Biochemist: The target is small ribosomal subunit protein eS6, and the binder is a 65-residue minibinder.

Target sequence: MASFTVVVGDPESGSSYQLEAEEQDANRFIGKSIGEEVDGNAVGLEGYTLEITGGSDDAGRPLSPDVSGSSLQEVLMEERQTGYKPSRDGERRRITVRGSEVSDAVAQINASVVEAGSSGIDELLGEGGEDGDE

Starting design: SEEIESLIFQYRANIRFYERRIKLYEKLYEYGPPEKKEKYARRLKNYRDLLEYYKRLLKEALEEQ

Predicted complex (target, then binder):
């Protein structure tokens, strides 16, 4: 059974929200990759459409949008790709990344709002800020 | 450090990804179905905002090296 922390950014409001997806809701992310859409209902955001923008597994290895599947892969870093300047001439760096597809190995998903619903996110999550200016 | 280098990798990958997305949606906006133009325009704005966000993060991470 999968469980994810889902960090949702809303570029229109400039806010971000740390949410959780568990059980049936978490399954809506399984098999989707960076760049694919998920219904916001999976994290309690009815009417919203989210796009997966990244994530990391439980060991902190980042998901790469350029790697297919959900398995680990070592990639060689060249100066052109990263702007990295090697500490020694000719030295290359290998890093381990995970494929872009969400699986049970993922711990955190980063997502962004690409279609907003009719209600604000604070309304959906907080059910009415009790200390509003009324 | 290895943590900063990992972040730089992630930011560069996201920048390339959103650059490709913007190019795709620019074509969709210009040549795609007219009834979807508002959707494409909203997506373009969001992708451009995300691209600028990751560019800022990359710049800051490179300055920390």
């Amino acid at each position: 059974m999968a469980s994810f922390t889902v960090v949702v950014g809303d570029p229109e409001s400039g806010s971000s929200y740390q949410l959780e997806a568990e059980e049936q809701d978490a399954n809506r992310f399984i098999g989707k990759s960076i760049g694919e859409e998920v219904d916001g209902n999976a994290v309690g955001l009815e009417g919203y459409t989210l796009e997966i923008t990244g994530g990391s597994d439980d060991a902190g290895r980042p998901l790469s949008p350029d790697v297919s599947g959900s398995s680990l892969q070592e990639v060689l870093m060249e100066e052109r790709q990263t702007g990295y300047k090697p500490s020694r001439d000719g030295e290359r760096r290998r890093i381990t990344v995970r494929g872009s597809e969400v699986s049970d190995a993922v711990a955190q998903i980063n997502a962004s709002v690409v279609e907003a619903g009719s209600s604000g996110i604070d309304e959906l999550l907080g059910e009415g800020g009790e200390d509003g200016d009324e | 450090s290895e943590e900063i280098e990992s972040l730089i990798f992630q930011y560069r990958a996201n920048i390339r990804f959103y650059e490709r997305r913007i190019k795709l949606y620019e074509k969709l906006y210009e040549y795609g179905p007219p009834e979807k133009k508002e959707k494409y325009a909203r997506r373009l704005k969001n992708y451009r905002d995300l691209l600028e966000y990751y560019k800022r993060l990359l710049k800051e991470a490179l300055e920390e090296q």

How does this design sit on the target?

Structural biologist: Nothing here is assayed; all structures and effects on binding are a model's predictions. The binder lays two helices across the target's strands and loops. On helix 1, Phe9 nestles among target Ser64, Val75, Met77, Ile95 and Val97, while Ala13 and Phe17 cover target Pro65. Binder Arg16 and Arg20 pair with target Asp66. On helix 2, Arg42 and Arg43 form salt bridges to target Glu115 and Glu37, respectively. This design is the parent sequence until a better mutant replaces it.

Biochemist: Take Gln10Leu/Arg21Leu, on helix 1. Gln10 rests on target Pro62, and Arg21 bonds to target Glu51 and the Gly35 backbone. Should we consider this a downgrade?

Structural biologist: Yes, a predicted downgrade, so the parent sequence stays. The mutant cannot be placed reliably. Leucine can make neither of Arg21's polar bonds, which may matter, but the two mutations are not separated.

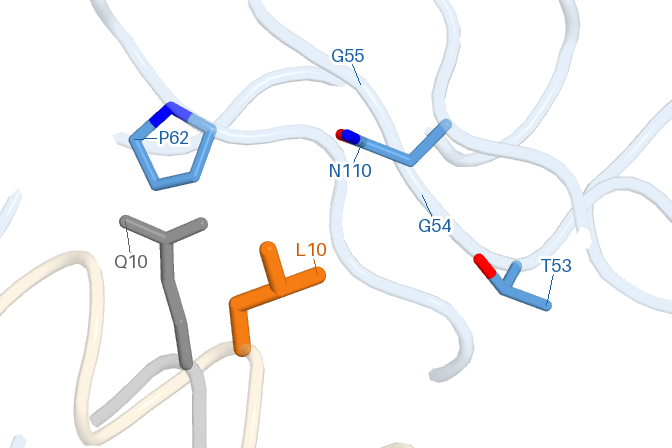
Gln10Leu, with the old side chain gray, the new one orange, and target residues including Pro62 and Asn110 blue. Here and below, any dashes link polar atoms that lie close in one sampled model; the text follows the consensus of the predictions, so the two can differ.

Biochemist: Binder Glu5 forms a salt bridge with target Arg93. Does Glu5Asp weaken or strengthen binding?

Structural biologist: Neither; predicted binding is steady, and the mutation is not kept. Asp5 retains the bridge and also touches target Met77, while binder Arg12 stops packing against target Thr82. The shorter acid apparently reaches far enough.

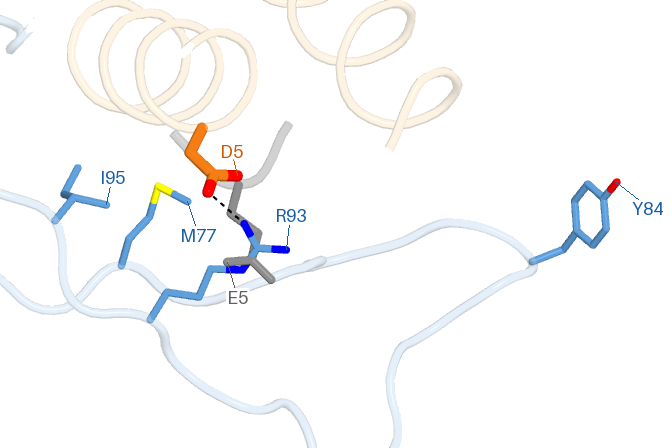
Glu5Asp with target Met77, Tyr84, Arg93 and Ile95.

Biochemist: Does Glu5Leu/Phe17Asn/Tyr18Arg/Arg43Gln help or hurt? Glu5 and Arg43 pair with target Arg93 and Glu37, Phe17 covers target Ile34, Gly35 and Pro65, and Tyr18 lies against target Thr53.

Structural biologist: It hurts in the prediction and is dropped. No dependable binding mode emerges. Giving up salt bridges and aromatic packing together is a plausible cause, though no single mutation can be blamed.

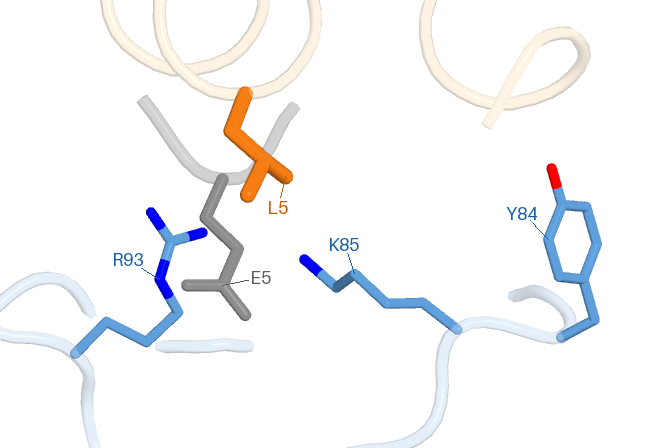
Glu5Leu with target Tyr84, Lys85 and Arg93.

Biochemist: Glu2Asp/Glu5Gln/Phe9Leu/Leu50Gln alters Glu5's bridge and Phe9's hydrophobic contact. Glu2 and Leu50 only graze target Arg93 and Ser112, respectively. Is it a downgrade?

Structural biologist: No, the prediction is essentially a lateral move, and the parent sequence stands. The mutant's placement is uncertain, so contacts cannot explain why it holds level.

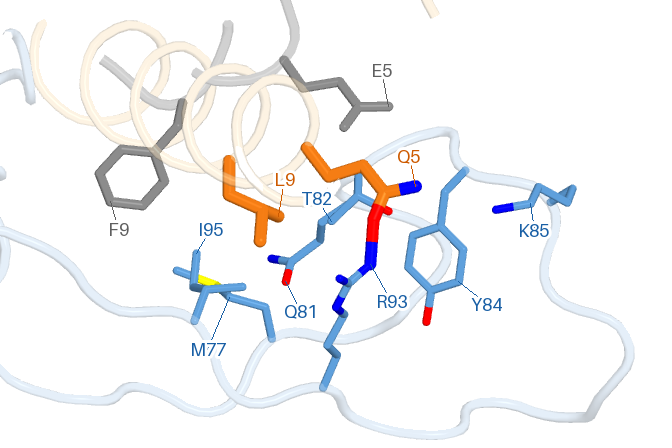
Phe9Leu and Glu5Gln with target residues including Met77, Arg93 and Ile95.

Biochemist: Glu5Asp/Ser6Asn/Phe9Tyr/Leu50Ile revisits three of those sites and adds Ser6, which brushes target Pro62. Is binding weaker or stronger?

Structural biologist: It is predicted to be far stronger, and this becomes the parent sequence. Tyr9 keeps most of the ring's packing and hydrogen-bonds to target Ser64. Asn6 bonds to the target Gly60 backbone, Asp5 pairs with target Arg80 and Arg93, and Ile50 settles against target Ser112. Tyrosine plausibly suits a greasy patch with a polar rim, but the credit belongs to the group, within which Glu5Asp alone is neutral.

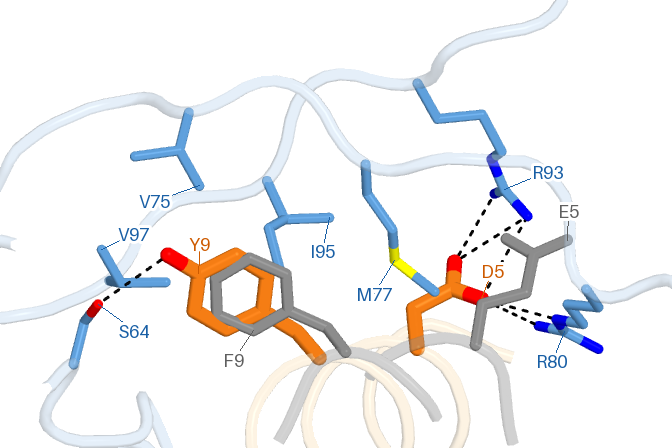
Phe9Tyr and Glu5Asp with target residues including Ser64, Val75, Arg80 and Arg93.

Biochemist: Does Gln10Phe/Arg12Ser/Arg42Lys/Tyr47Phe help or hurt? Gln10 now skims target Gly55, Pro62 and Asn110, and Arg12 bonds to the target backbone at Glu78 and Glu79. Arg42 pairs with target Glu115, and Tyr47 hydrogen-bonds to target Glu51.

Structural biologist: It hurts predicted binding badly and is discarded. Without a trustworthy pose, I can only suggest that Phe10 crowds its site or that Phe47 misses the hydroxyl that engages target Glu51.

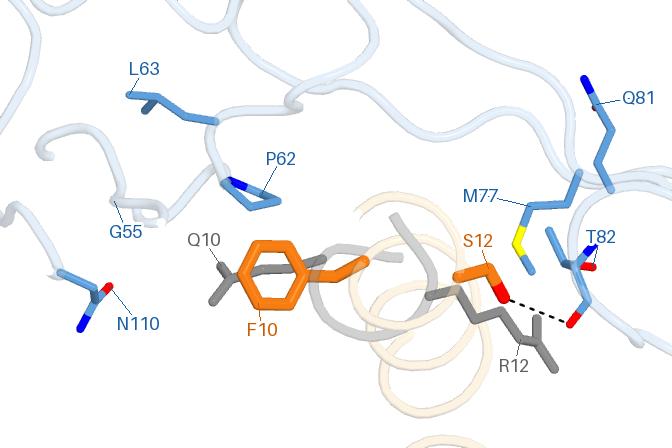
Arg12Ser and Gln10Phe with target residues including Pro62, Gln81 and Asn110.

Biochemist: Consider Asp5Ala/Asn6Ser/Phe17Ile/Ile50Leu. On the target, Asp5 of the binder holds Arg80 and Arg93, while binder Asn6, Phe17 and Ile50 meet target Gly60, the Ile34 region and Ser112, respectively. Is that a step down?

Structural biologist: Yes, a computed step down, and it is not kept. Ala5 cannot form salt bridges, Ser6 lacks the backbone bond, and Ile17 reaches only target Pro65. Those losses probably outweigh Leu50's added contact with target Pro11.

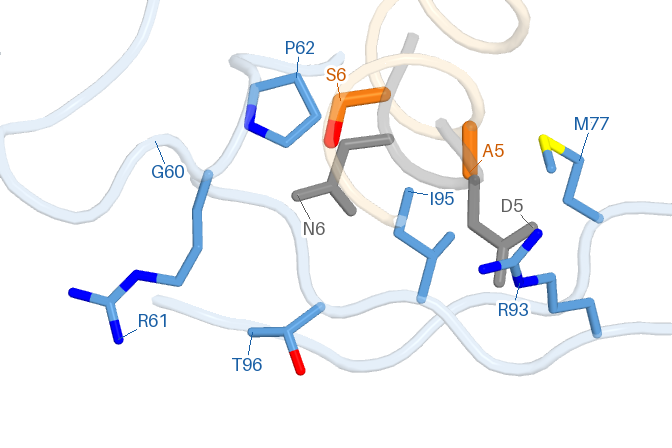
Asp5Ala and Asn6Ser with target residues including Gly60, Pro62 and Arg93.

Biochemist: Glu2, at the start of helix 1, has no lasting target contact. Does Glu2Lys weaken or strengthen binding?

Structural biologist: It weakens predicted binding, so Glu2 stays. Lys2 finds no partner either, and binder Tyr18 even gains a bond to target Glu51, so the contacts do not explain it. Positive charge may be less favorable at a helix's amino end.

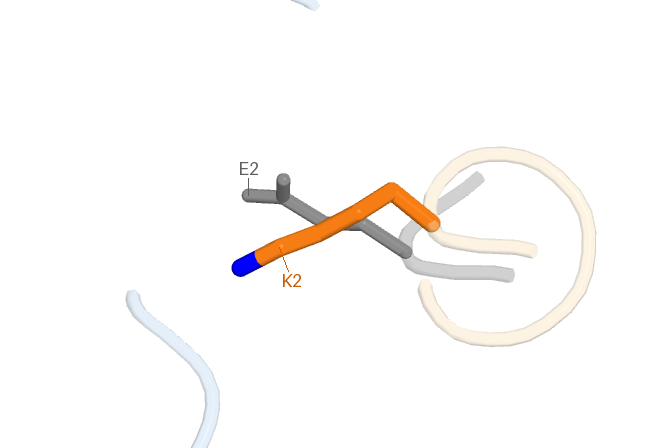
Glu2Lys, with no target residue near enough to draw.

Biochemist: Does Asn6Ser/Tyr9Lys/Arg21Gln/Asp49Leu help or hurt? Asn6 bonds to target Gly60, Tyr9 fills the hydrophobic patch, Arg21 pairs with target Glu51, and Asp49 touches target Pro11.

Structural biologist: It is predicted to hurt greatly and is set aside. No clear docking emerges. Putting lysine's charge among the target's valines and isoleucine is a likely cost, as is losing Arg21's salt bridge.

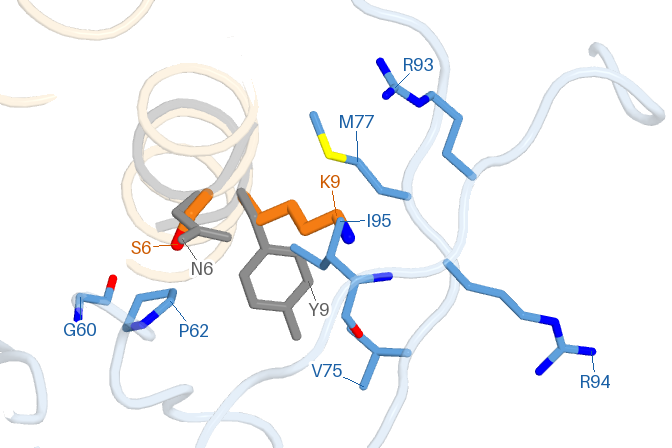
Tyr9Lys and Asn6Ser, laid onto the earlier design's pose, with target residues including Gly60, Val75 and Ile95.

Biochemist: Gln10 makes only glancing contacts around target Asn110. Should Gln10Glu count as a downgrade?

Structural biologist: No, it is essentially a lateral move in the model, and Gln10 remains. Glu10 hydrogen-bonds to target Asn110, but the cost of partly removing a charge from water may cancel that gain.

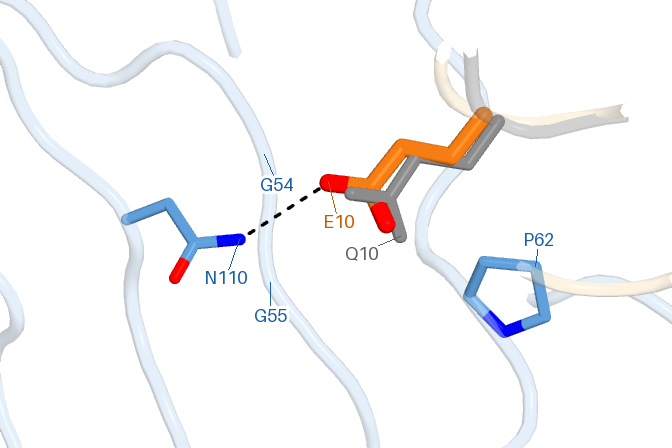
Gln10Glu with target Gly54, Gly55, Pro62 and Asn110.

Biochemist: That mutation recurs in Gln10Glu/Arg12Gln/Arg21Lys/Glu60Met. Arg12 bonds to the target backbone at Glu78 and Glu79, Arg21 pairs with target Glu51, and Glu60 on helix 2 has no regular partner. Does binding weaken or strengthen?

Structural biologist: It strengthens in the prediction, and all four carry forward. Lys21 keeps the bridge and adds a bond to the target Gly35 backbone, while binder Tyr18 bonds to target Glu51. Glu10 leans on target Pro62, Gln12 gives up the backbone bonds, and Met60 stays clear of the target. A better polar network around target Glu51 could be responsible, though Arg21Lys is not isolated.

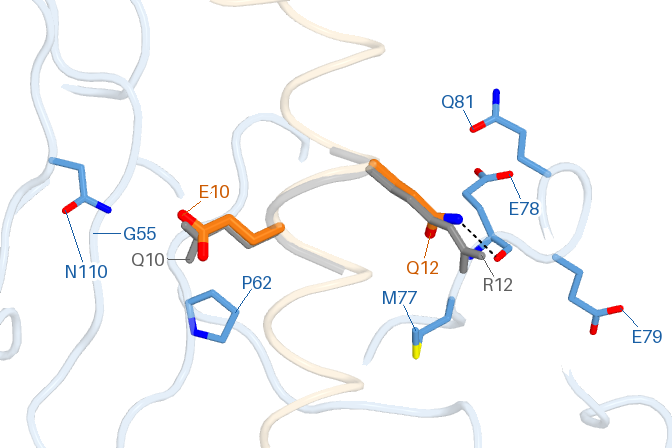
Arg12Gln and Gln10Glu with target residues including Pro62, Glu78, Glu79 and Asn110.

Biochemist: Ala13 sits against target Pro65. Arg43 bridges target Glu37 and Glu115 and bonds to the target Val114 backbone. Does Ala13Trp/Arg43Leu help or hurt?

Structural biologist: It hurts severely in the model and is rejected. The pose is unresolved. Tryptophan may be too large so close to the proline, and leucine offers nothing to the acidic pair; either could account for it.

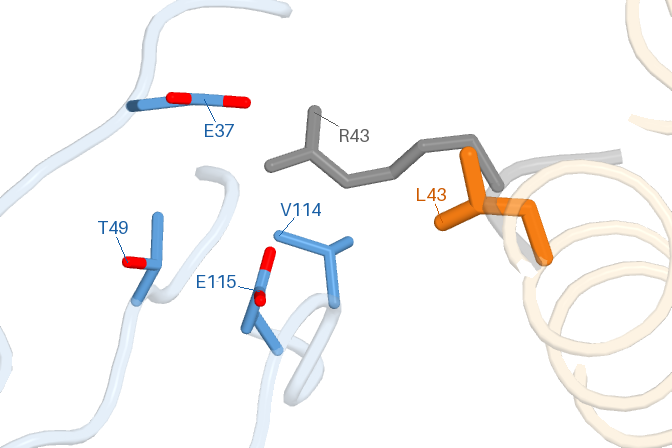
Arg43Leu with target Glu37, Thr49, Val114 and Glu115.

Biochemist: Is Asn6Val/Ile8Trp/Lys21Tyr/Asn46Ile a downgrade? Asn6 and Ile8 rest on target Pro62 and Met77, Lys21 engages target Gly35 and Glu51, and Asn46 bonds to the target Val114 backbone.

Structural biologist: Yes, a predicted downgrade, leaving the parent sequence unchanged. Val6 keeps its packing, Trp8 also reaches target Arg80, and Ile46 lies against target Pro11 and Val114. However, Tyr21 loses the salt bridge, and binder Tyr18 lets go of target Glu51 and Thr53. The extra hydrophobic contact seems not to repay those losses.

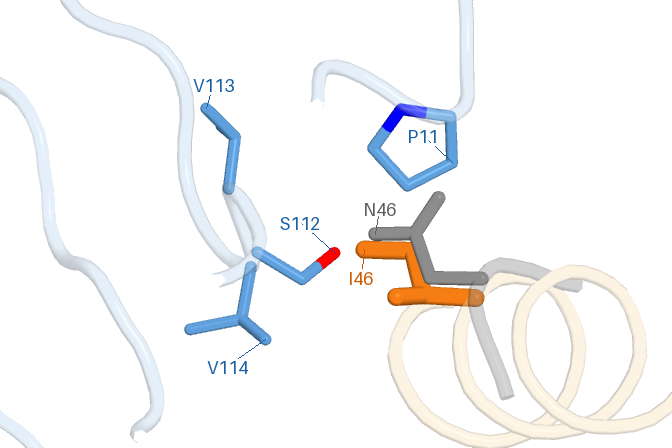
Asn46Ile with target Pro11, Ser112, Val113 and Val114.

Biochemist: Gln12 just grazes target Glu78, and Ala13's methyl meets target Pro65. Does Gln12Arg/Ala13Gly weaken or strengthen binding?

Structural biologist: It weakens predicted binding sharply and is not adopted. Arg12 regains its bonds to the target backbone at Glu78 and Glu79, while Gly13 hardly reaches the proline. Glycine can loosen a helix, but these contacts do not explain so large a drop.

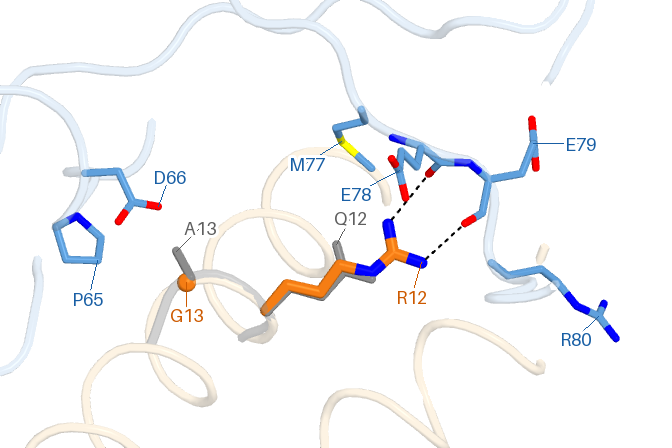
Gln12Arg and Ala13Gly with target residues including Pro65, Glu78 and Glu79.

Biochemist: Asn46, on helix 2, hydrogen-bonds to the target Val114 backbone. Does Asn46Ala help or hurt?

Structural biologist: It helps predicted binding and joins the parent sequence. Ala46 trades that bond for packing against the same valine. Alanine favors helices and has no polar side chain to strip of water, which may be worth more than the bond.

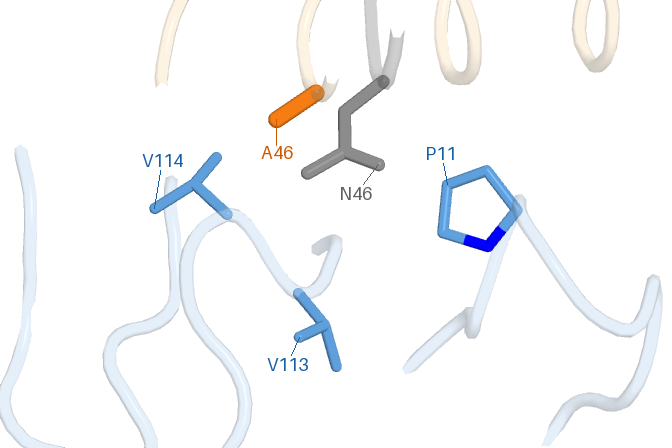
Asn46Ala with target Pro11, Val113 and Val114.

Biochemist: Is Glu10Arg/Gln12Glu/Tyr18Met/Tyr47Thr a downgrade? Glu10 now bonds to target Asn110, Gln12 has no consistent contact, and both tyrosines press against target Glu51 and hydrogen-bond to it.

Structural biologist: Yes, a large predicted downgrade, so it is dropped. The model finds no convincing placement. Losing both tyrosines probably undoes much of the network at target Glu51, although reversing the charge at binder position 10 could contribute.

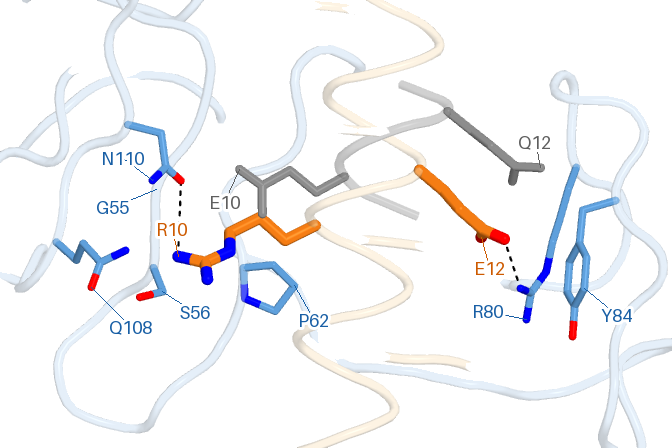
Glu10Arg and Gln12Glu with target residues including Pro62, Arg80 and Asn110.

Biochemist: On helix 2, Lys39 has no stable target contact, and Asp49 touches target Pro11. Does Lys39Phe/Asp49Gly weaken or strengthen binding?

Structural biologist: It strengthens computed binding, and both mutations are kept. Phe39 makes no steady contact and Gly49 scarcely meets the proline, but binder Lys45 gains a salt bridge to target Glu12. Removing Asp49 might free that lysine or ease repulsion from the target's acid, though a role for Phe39 cannot be excluded.

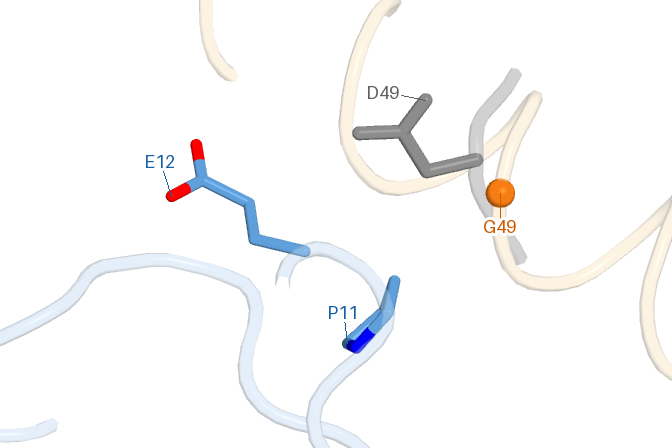
Asp49Gly with target Pro11 and Glu12.

Biochemist: Ala13 still rests on target Pro65, and Asn14 bonds to the target Thr53 backbone. Does Ala13Gly/Asn14Ala help or hurt?

Structural biologist: It helps in the prediction and becomes the parent sequence. Both new residues only brush their former partners, so the contacts offer no explanation. Smaller residues might let helix 1 settle differently. Since Ala13Gly fares far worse alongside Gln12Arg in an earlier parent sequence, the surrounding residues seem to matter.

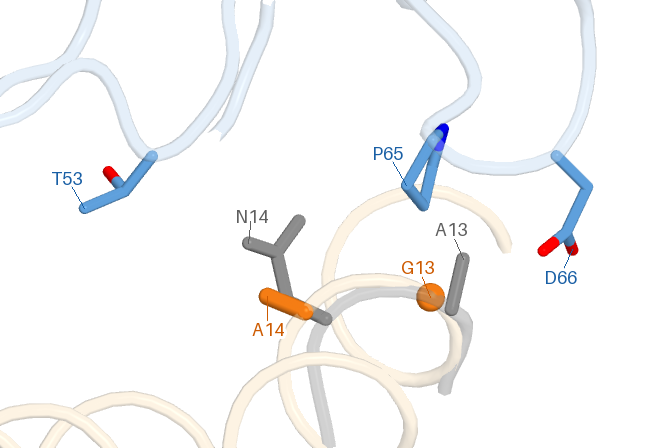
Ala13Gly and Asn14Ala with target Thr53, Pro65 and Asp66.

Biochemist: Which design is best overall?

Structural biologist: That one, which is predicted to bind far better than the start and has a confidently modelled interface. It carries Glu5Asp/Ser6Asn/Phe9Tyr/Gln10Glu/Arg12Gln/Ala13Gly/Asn14Ala/Arg21Lys on helix 1 and Lys39Phe/Asn46Ala/Asp49Gly/Leu50Ile/Glu60Met on helix 2.

Final sequence: SEEIDNLIYEYQGAIRFYERKIKLYEKLYEYGPPEKKEFYARRLKAYRGILEYYKRLLKMALEEQ

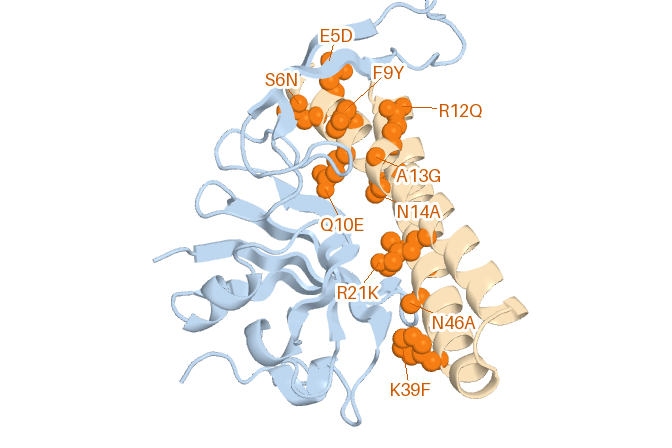
The whole final complex, with the target pale blue, the binder pale orange, and side chains that differ from the start as orange spheres.

Biochemist: So what does this target want from a binder?

Structural biologist: On helix 1, the predictions favor tyrosine at position 9, its ring against target Val75, Met77, Ile95 and Val97, with a hydrogen bond to target Ser64. Around it they favor an acid at 5 for target Arg93, asparagine at 6 for the target Gly60 backbone, and an aromatic ring at 17 over target Ile34 and Pro65.

The target's acids are best met by positive charges and hydrogen-bond donors. Binder Tyr18, Lys21 and Tyr47 surround target Glu51. Binder Arg16 and Arg20, which are never varied, face target Asp66, and binder Arg42, Arg43 and Lys45 serve target Glu115, Glu37 and Glu12. Small residues are favored at binder positions 13, 14, 46 and 49, though only Ala46 shows its benefit alone.

The predictions argue against lysine at binder position 2 and, on the less direct evidence of combined mutations, against charge at 9, bulk at 13, and trading the partners of the target's acids for hydrophobic side chains.